The target is a cupin type-1 domain-containing protein, or possibly a single domain of it.

Target sequence: MPINKEGKVDKGWGYELIFASNDLYCGKIMVFNRKGAKFSMHYHAKKDESWFVNAGKFLLSWIDTKDATLYTKELNEGDTWRNIPFLPHQVQCLTDNGSITEVSTADDPNDNYRIIKGDNQTSPATTEEK

The site is a largely hydrophobic surface of strands and neighboring loops, and the binder is a 123-residue nanobody (VHH).

Starting nanobody: EVQLVESGGGVVQPGGSLRLSCAASGFTGPVLLTYWYRQAAGIERELIASIARGGPKRYVDSVKGRFTISRDNSENTMYLQMNSLRAEDTGLYYCTALIEMRTADDEELGIYWGQGTLVTVSS

The two are predicted to dock like this:
Amino acid sequence: MPINKEGKVDKGWGYELIFASNDLYCGKIMVFNRKGAKFSMHYHAKKDESWFVNAGKFLLSWIDTKDATLYTKELNEGDTWRNIPFLPHQVQCLTDNGSITEVSTADDPNDNYRIIKGDNQTSPATTEEK
Amino acid sequence: EVQLVESGGGVVQPGGSLRLSCAASGFTGPVLLTYWYRQAAGIERELIASIARGGPKRYVDSVKGRFTISRDNSENTMYLQMNSLRAEDTGLYYCTALIEMRTADDEELGIYWGQGTLVTVSS
């Protein structure tokens, strides 16, 4: 039986609270700490994830690989969204605080391919932020 | 004006090779993400390969092992090397490029398409 891992991971846009992580699946809460906070536009080669907006409003951007078109959508409290593998996506928090629950297949920090880095990144040249 | 121009298409026998090029111009900064698509007659356009800066190359199963996507960062040219070509590879091949646009005081994403280059695989 997989053993869950838990933890807090600080980010330039806020933080993640990991409440389950094992070889089968991952669950985390993403907490955005200010209006305008956003993570990088990125995709995963393997991870399949779904979101539930706990609080706040977000501008979601994604590129539909069927037609190479950039789409945007406002996500409000209670809305859901799924990012399949290779789907470039980004959110920007539109409210002073915001929170999204994410459930996914197994998490791998190396399975994160940034296309555009997020705002307010102050880290060294590594690509560790989501 | 941002332009993407594909070239390198043509007529080739089964088992042959072609190298497609997609030259991007009319902007400053790098191409961030490139997709290659193909469209056979009577079929919806399909994604066949992609490459992002610093990211993995992706291929659909039907071309894996035969096609290689690559890029020349210094000239903003993207390539699709096609080997072991088959009749079912015949079609119009398009490239796309995702480019960070610096207009006025803002940055935004621009997505551009080429006009396509025809590949015909026939005996």

Residues are numbered sequentially along each chain, not by an antibody scheme. All structures and binding outcomes here are computed, with nothing measured.

In the starting model, CDR1 places L32 against target I115 and I116, and Y35 against target I63, T65 and A68. CDR2 meets the target's aromatic Y43, F86 and Y113, while CDR3 lies along target A68 to L70 and reaches I116. The framework contributes Y37, which hydrogen-bonds to the target backbone at T65 and A68, and W113, which rests on target D67 and A68.

## Trial 1: R58N

R58 in CDR2 lies against target F86, and R58N substitutes a short, neutral amide. The variant ranks about level with the starting design, which remains the current lead. N58 still meets F86. Framework Y37 and L47 pick up target K66 and T65, while binder Y35 loses target I63 and binder I111 loses target L70, shifts that may cancel out.

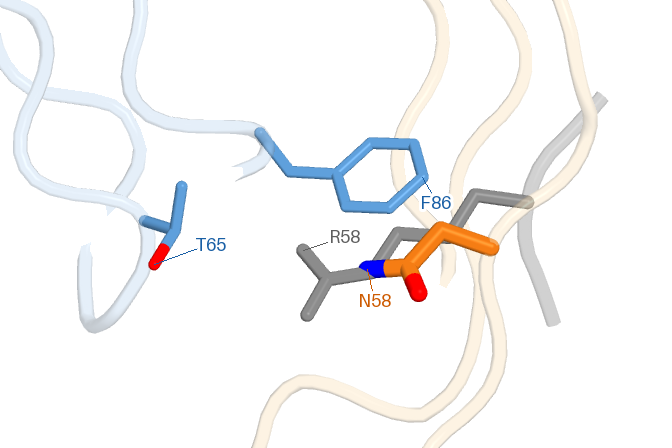
R58N near target T65 and F86, with the old side chain in gray, the new one in orange and target residues in blue. Only one of the repeated predictions is pictured each time, with dashes for its possible hydrogen bonds; the text counts only contacts that most of the models share.

## Trial 2: P56A/R58H/I111V

These mutations alter P56, which touches target Y43 and Y113, R58 on target F86, and I111 along target A68, T69 and L70. The combination ranks far lower and is dropped. No reliable binding pose emerges. Trimming side chains in both CDR2 and CDR3 may remove too much support, but the effects cannot be separated.

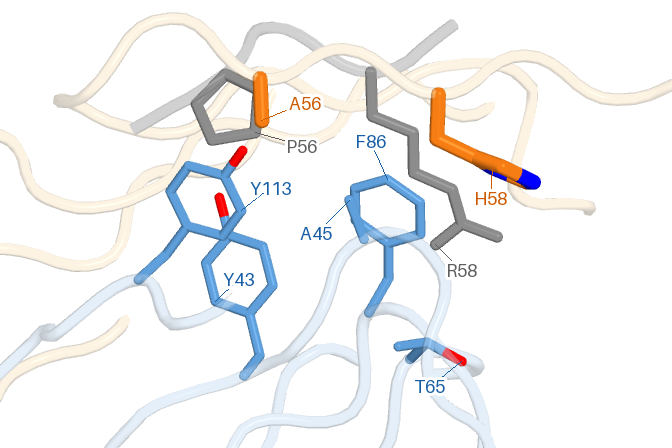
P56A/R58H with target Y43, A45, T65, F86 and Y113.

## Trial 3: L109F

L109 in CDR3 touches target L70 and I116, and L109F enlarges it to an aromatic ring. This ranks higher and becomes the current lead. F109 contacts only I116, so the gain may reflect a better fit of the flat ring against that branched, hydrophobic side chain.

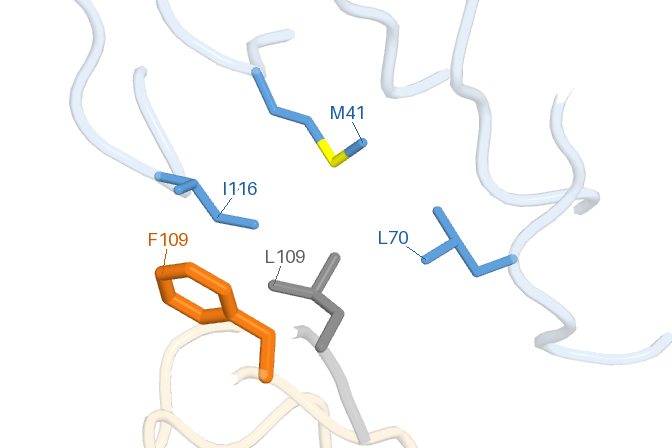
L109F with target M41, L70 and I116.

## Trial 4: T96E

T96 in CDR3 sits against target A68, and T96E makes it longer and negatively charged. The design ranks far lower, and its placement on the target is uncertain. A carboxylate is probably costly to bury against alanine, and nearby target D67 may repel it. Threonine stays.

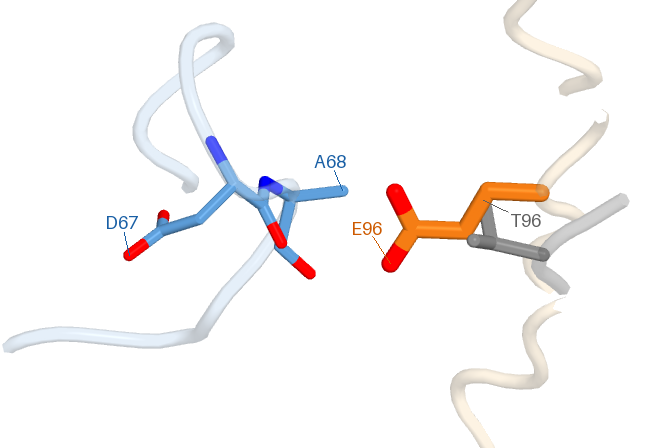
T96E beside target D67 and A68.

## Trial 5: L32I

In the current lead, L32 of CDR1 rests on target I115. L32I moves its branch point closer to the backbone. The ranking is essentially unchanged, so leucine is kept. I32 holds the same contact despite some reshuffling elsewhere, suggesting that either hydrophobic shape serves here.

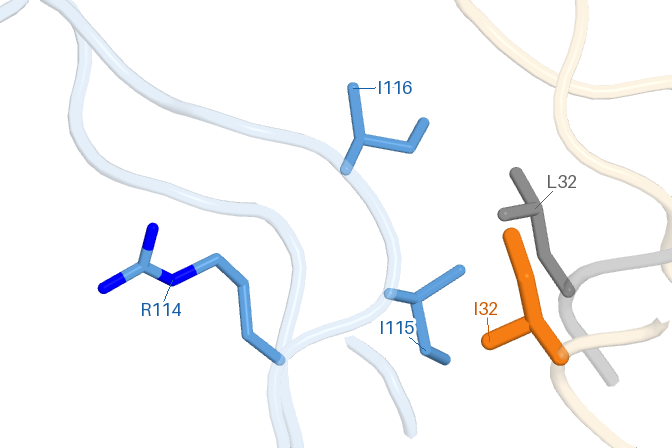
L32I with target R114, I115 and I116.

## Trial 6: R58N

R58, still against target F86, again becomes asparagine, now with F109 present. This time the design ranks higher and takes over as the current lead. N58 keeps F86, and binder P56, L98 and F109 gain target A45, I63 and L70, respectively, while binder Y35 and I111 give up some packing. The contacts do not clearly explain the difference from trial 1, but the mutation's value appears to depend on the rest of the binder.

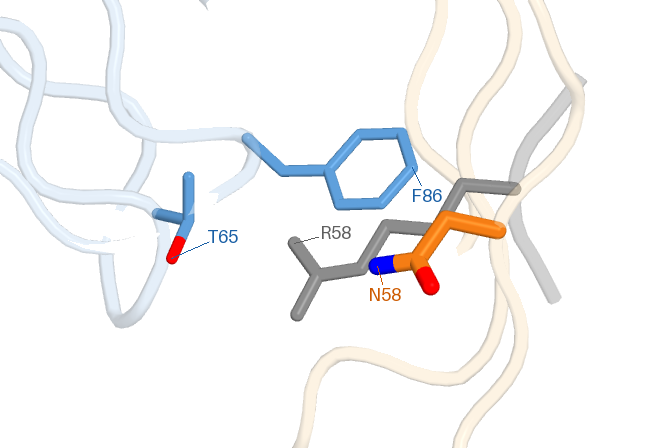
R58N beside target T65 and F86.

## Trial 7: A52I

A52 in CDR2 touches target Y43, and A52I replaces its methyl group with a bulky, branched chain. The result ranks far lower and is set aside. I52 reaches target Y113 and I115 as well as Y43, while binder L98 loses target I63. The contacts alone do not account for the drop, though the extra bulk may strain the loop as it stands.

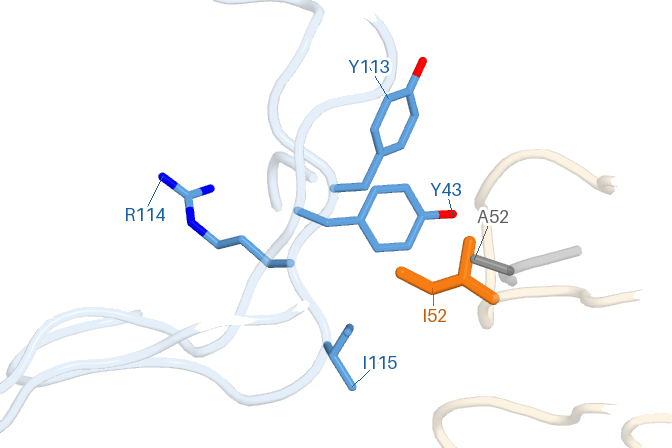
A52I with target Y43, Y113, R114 and I115.

## Trial 8: A52I/P56A/K57S

A52I returns alongside two other CDR2 mutations. Beforehand, A52 touches target Y43, P56 spreads over target Y43, A45, F86 and Y113, and K57 only grazes F86. The trio ranks higher, and all three mutations enter the current lead.

I52 now lies against target Y43 and Y113, A56 keeps only Y113, and S57 makes no lasting contact. Binder Y35 trades its packing on target T65 and A68 for a hydrogen bond to the F86 backbone, and binder L33 and L47 gain target I115 and F86. Since A52I alone ranks far lower, one or both companions matter. Removing the rigid proline plausibly makes room for isoleucine, but no variant isolates this.

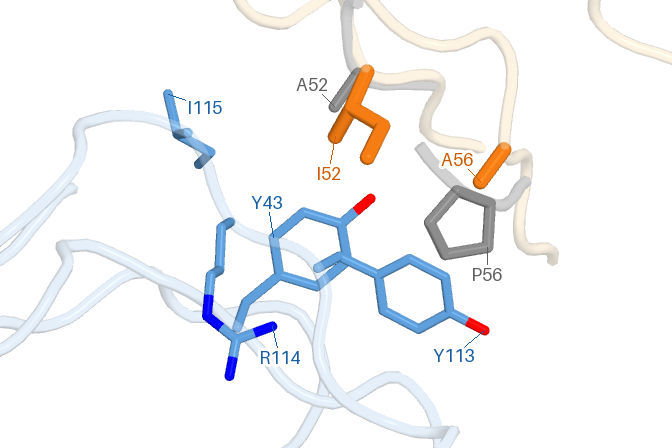
A52I/P56A with target Y43, Y113, R114 and I115, the old binder superimposed on the new pose.

## Trial 9: Y35A

Y35 in CDR1 now hydrogen-bonds to the backbone of target F86 and leans on target P88. Y35A cuts it back to a methyl group. The variant ranks far lower and is discarded. It has no dependable pose, consistent with the ring and its hydroxyl helping to anchor the nanobody.

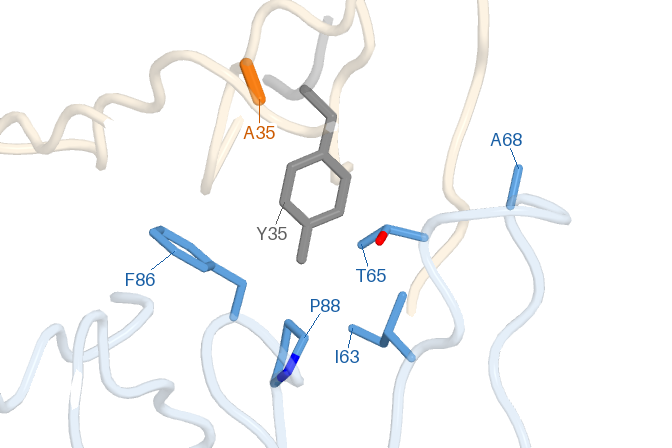
Y35A with target I63, T65, A68, F86 and P88.

## Trial 10: N58Q

N58 nestles among target A45, F86 and Y113 and hydrogen-bonds to Y113. N58Q adds one methylene group. Glutamine ranks far lower, so asparagine stays. Q58 keeps the same partners, but binder S50 loses target F86 and binder W113 loses its bond to the target D67 backbone. The longer chain may nudge the nanobody out of position, a cost that a new salt bridge from binder E44 to target K66 apparently does not offset.

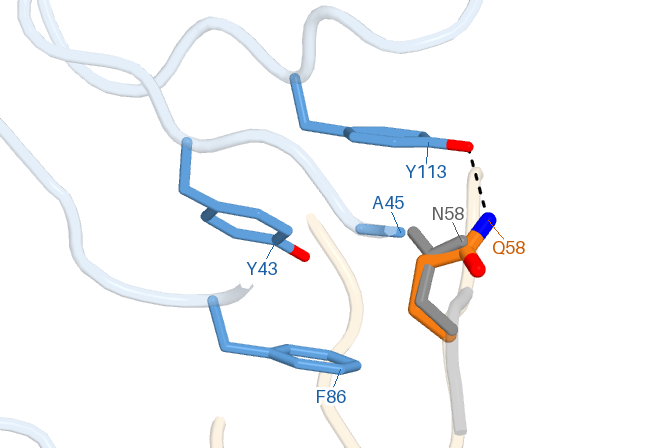
N58Q among target Y43, A45, F86 and Y113.

## Trial 11: L32F

L32F puts an aromatic ring where leucine touches target I115. The two designs rank about equally, and the current lead stands. F32 extends to target I116, but binder Y35 and S50 lose their hydrogen bonds to target F86 and Y43. Added packing may be balanced by the lost polar contacts.

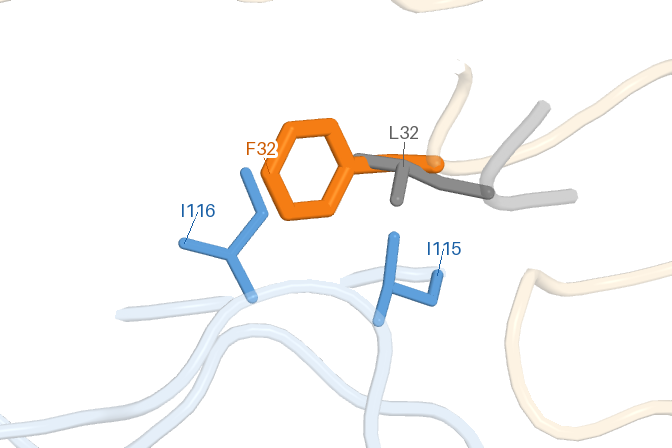
L32F beside target I115 and I116.

## Trial 12: L98F

L98 in CDR3 only brushes target I63 and I115, and L98F gives it a larger, flatter side chain. Ranking higher, this design becomes the current lead. F98 settles against target I63, I115 and I116, while binder I111 releases I63. The ring likely fills a hydrophobic space that leucine leaves partly empty.

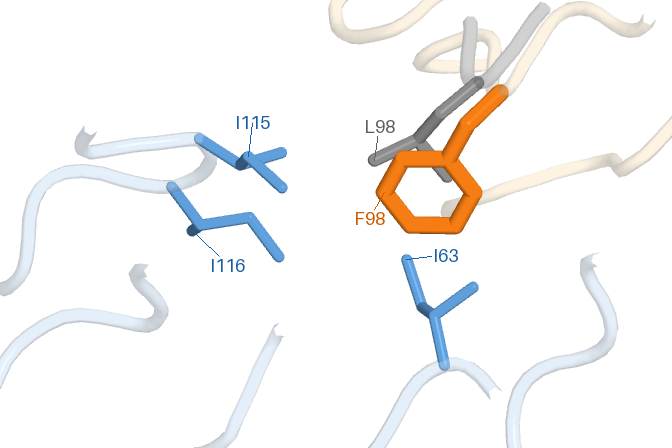
L98F with target I63, I115 and I116.

## Trial 13: Y35H

Y35 currently touches target A68 and bonds to the target F86 backbone. Y35H offers a smaller, more polar ring. It ranks far lower, and tyrosine is retained. H35 has no consistent partner on the target, and binder I52 loses target Y43, although binder N58 gains a hydrogen bond there. Histidine, like alanine, seems too short to do tyrosine's job.

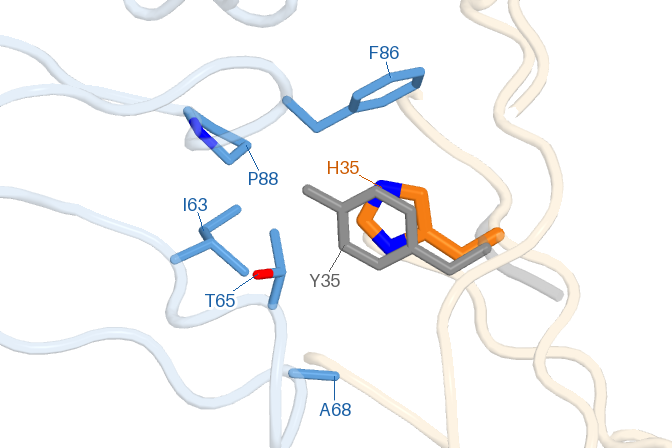
Y35H with target I63, T65, A68, F86 and P88.

## Trial 14: V31I

V31 in CDR1 makes no regular contact with the target, and V31I lengthens it by one carbon. The ranking hardly moves, and valine remains. I31 is similarly unengaged, which probably explains the indifference.

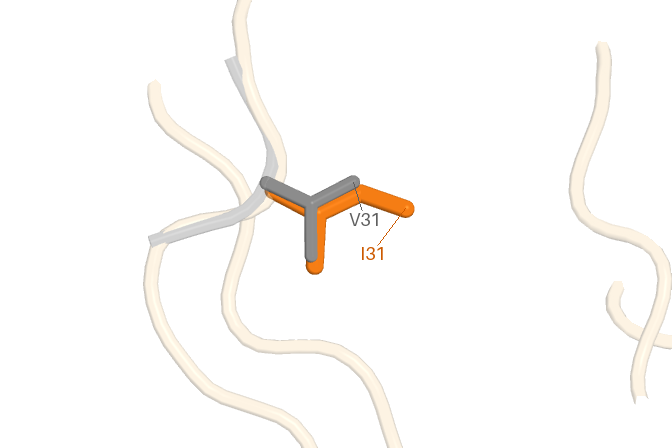
V31I, with no target residue near enough to draw.

## Trial 15: S50L

S50 in CDR2 hydrogen-bonds to target Y43 and lies against target F86. S50L makes it larger and nonpolar. The mutation ranks far lower and is not kept. L50 touches both rings, but its side chain cannot hydrogen-bond. Binder Y35 also loses its bond to the target F86 backbone, and binder L33 leaves target I115, suggesting that crowding compounds the loss of the hydroxyl.

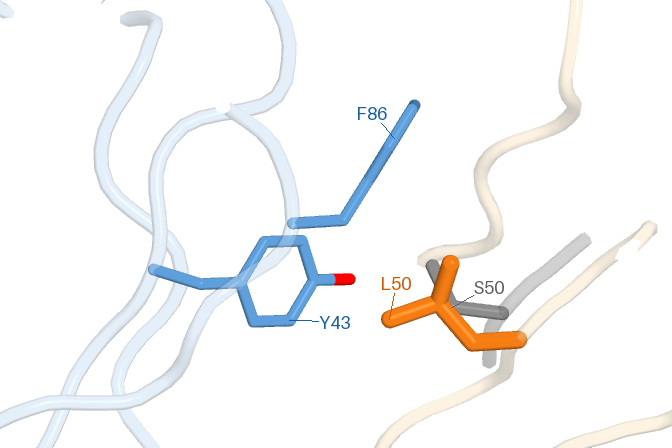
S50L beside target Y43 and F86.

## Trial 16: I52T

I52 contacts target Y43 and Y113. I52T keeps the branching in a smaller, polar side chain. This ranks far lower, leaving isoleucine in place. T52 reaches only Y43, binder L32 and F98 both lose target I115, and binder T96 loses target A68. With A56 and S57 present, the loop appears to need hydrophobic bulk here.

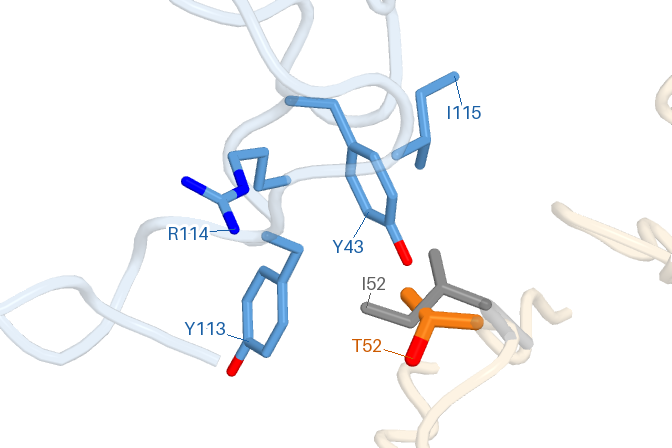
I52T with target Y43, Y113, R114 and I115.

## Trial 17: Y59S/F98V/I111L

Before these mutations, Y59 in CDR2 skims target F86, F98 covers target I63, I115 and I116, and I111 follows target A68, T69 and L70. The set ranks far lower and is rejected. S59 remains marginal, V98 retains only a faint contact with target I63, and L111 shifts to target I63 and T69. Losing the F98 ring is a plausible cause, though the other mutations may contribute.

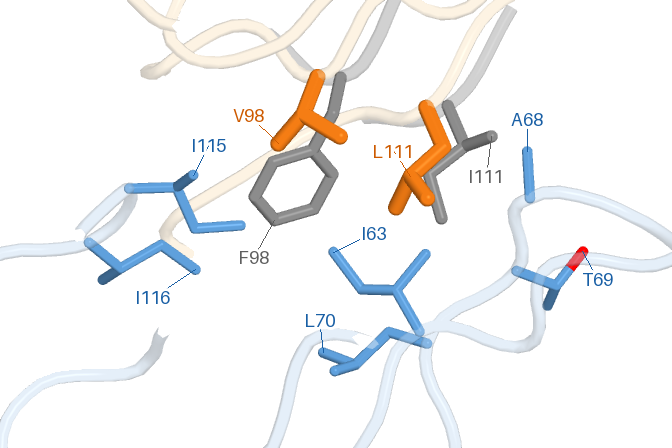
F98V/I111L with target I63, A68, T69, L70, I115 and I116.

## The resulting design

The best design overall comes from trial 12. It carries A52I/P56A/K57S/R58N/L98F/L109F, ranks far higher than the start and has a confidently predicted interface.

Final nanobody: EVQLVESGGGVVQPGGSLRLSCAASGFTGPVLLTYWYRQAAGIERELIASIIRGGASNYVDSVKGRFTISRDNSENTMYLQMNSLRAEDTGLYYCTAFIEMRTADDEEFGIYWGQGTLVTVSS

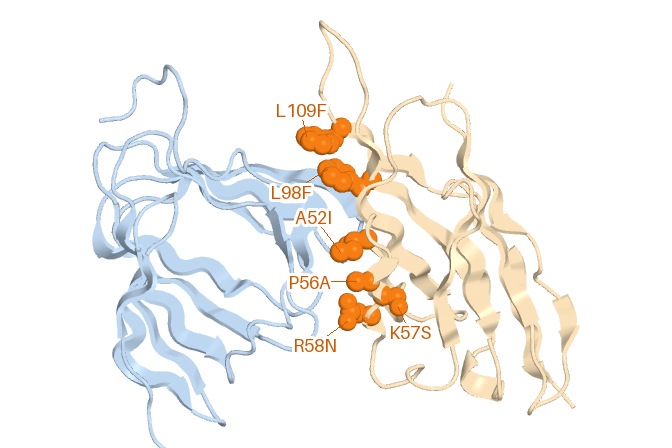
The whole final complex, with the target in pale blue, the binder in pale orange and side chains that differ from the start as orange spheres.

## What this target wants

Over the target's isoleucines, the predictions favor aromatic side chains from CDR3: F98 against target I63, I115 and I116, and F109 against target I116. Nearby binder position 32 accepts leucine, isoleucine or phenylalanine about equally, and position 31 takes valine or isoleucine.

Around target Y43, F86 and Y113, they favor closely sized hydrogen-bonding residues on the binder, namely Y35, S50 and N58, together with hydrophobic I52. That isoleucine is favored only in the company of A56 and S57, so these are best carried together. Along target T65 to L70, binder T96 is preferred over a long, acidic replacement. Binder Y37, L47, I111 and W113 also line this stretch, though none is tested alone.

For predicted binding, the changes to avoid are shortening Y35, putting a bulky nonpolar residue at 50, lengthening N58 to glutamine, reducing I52 to threonine and placing a negative charge at 96.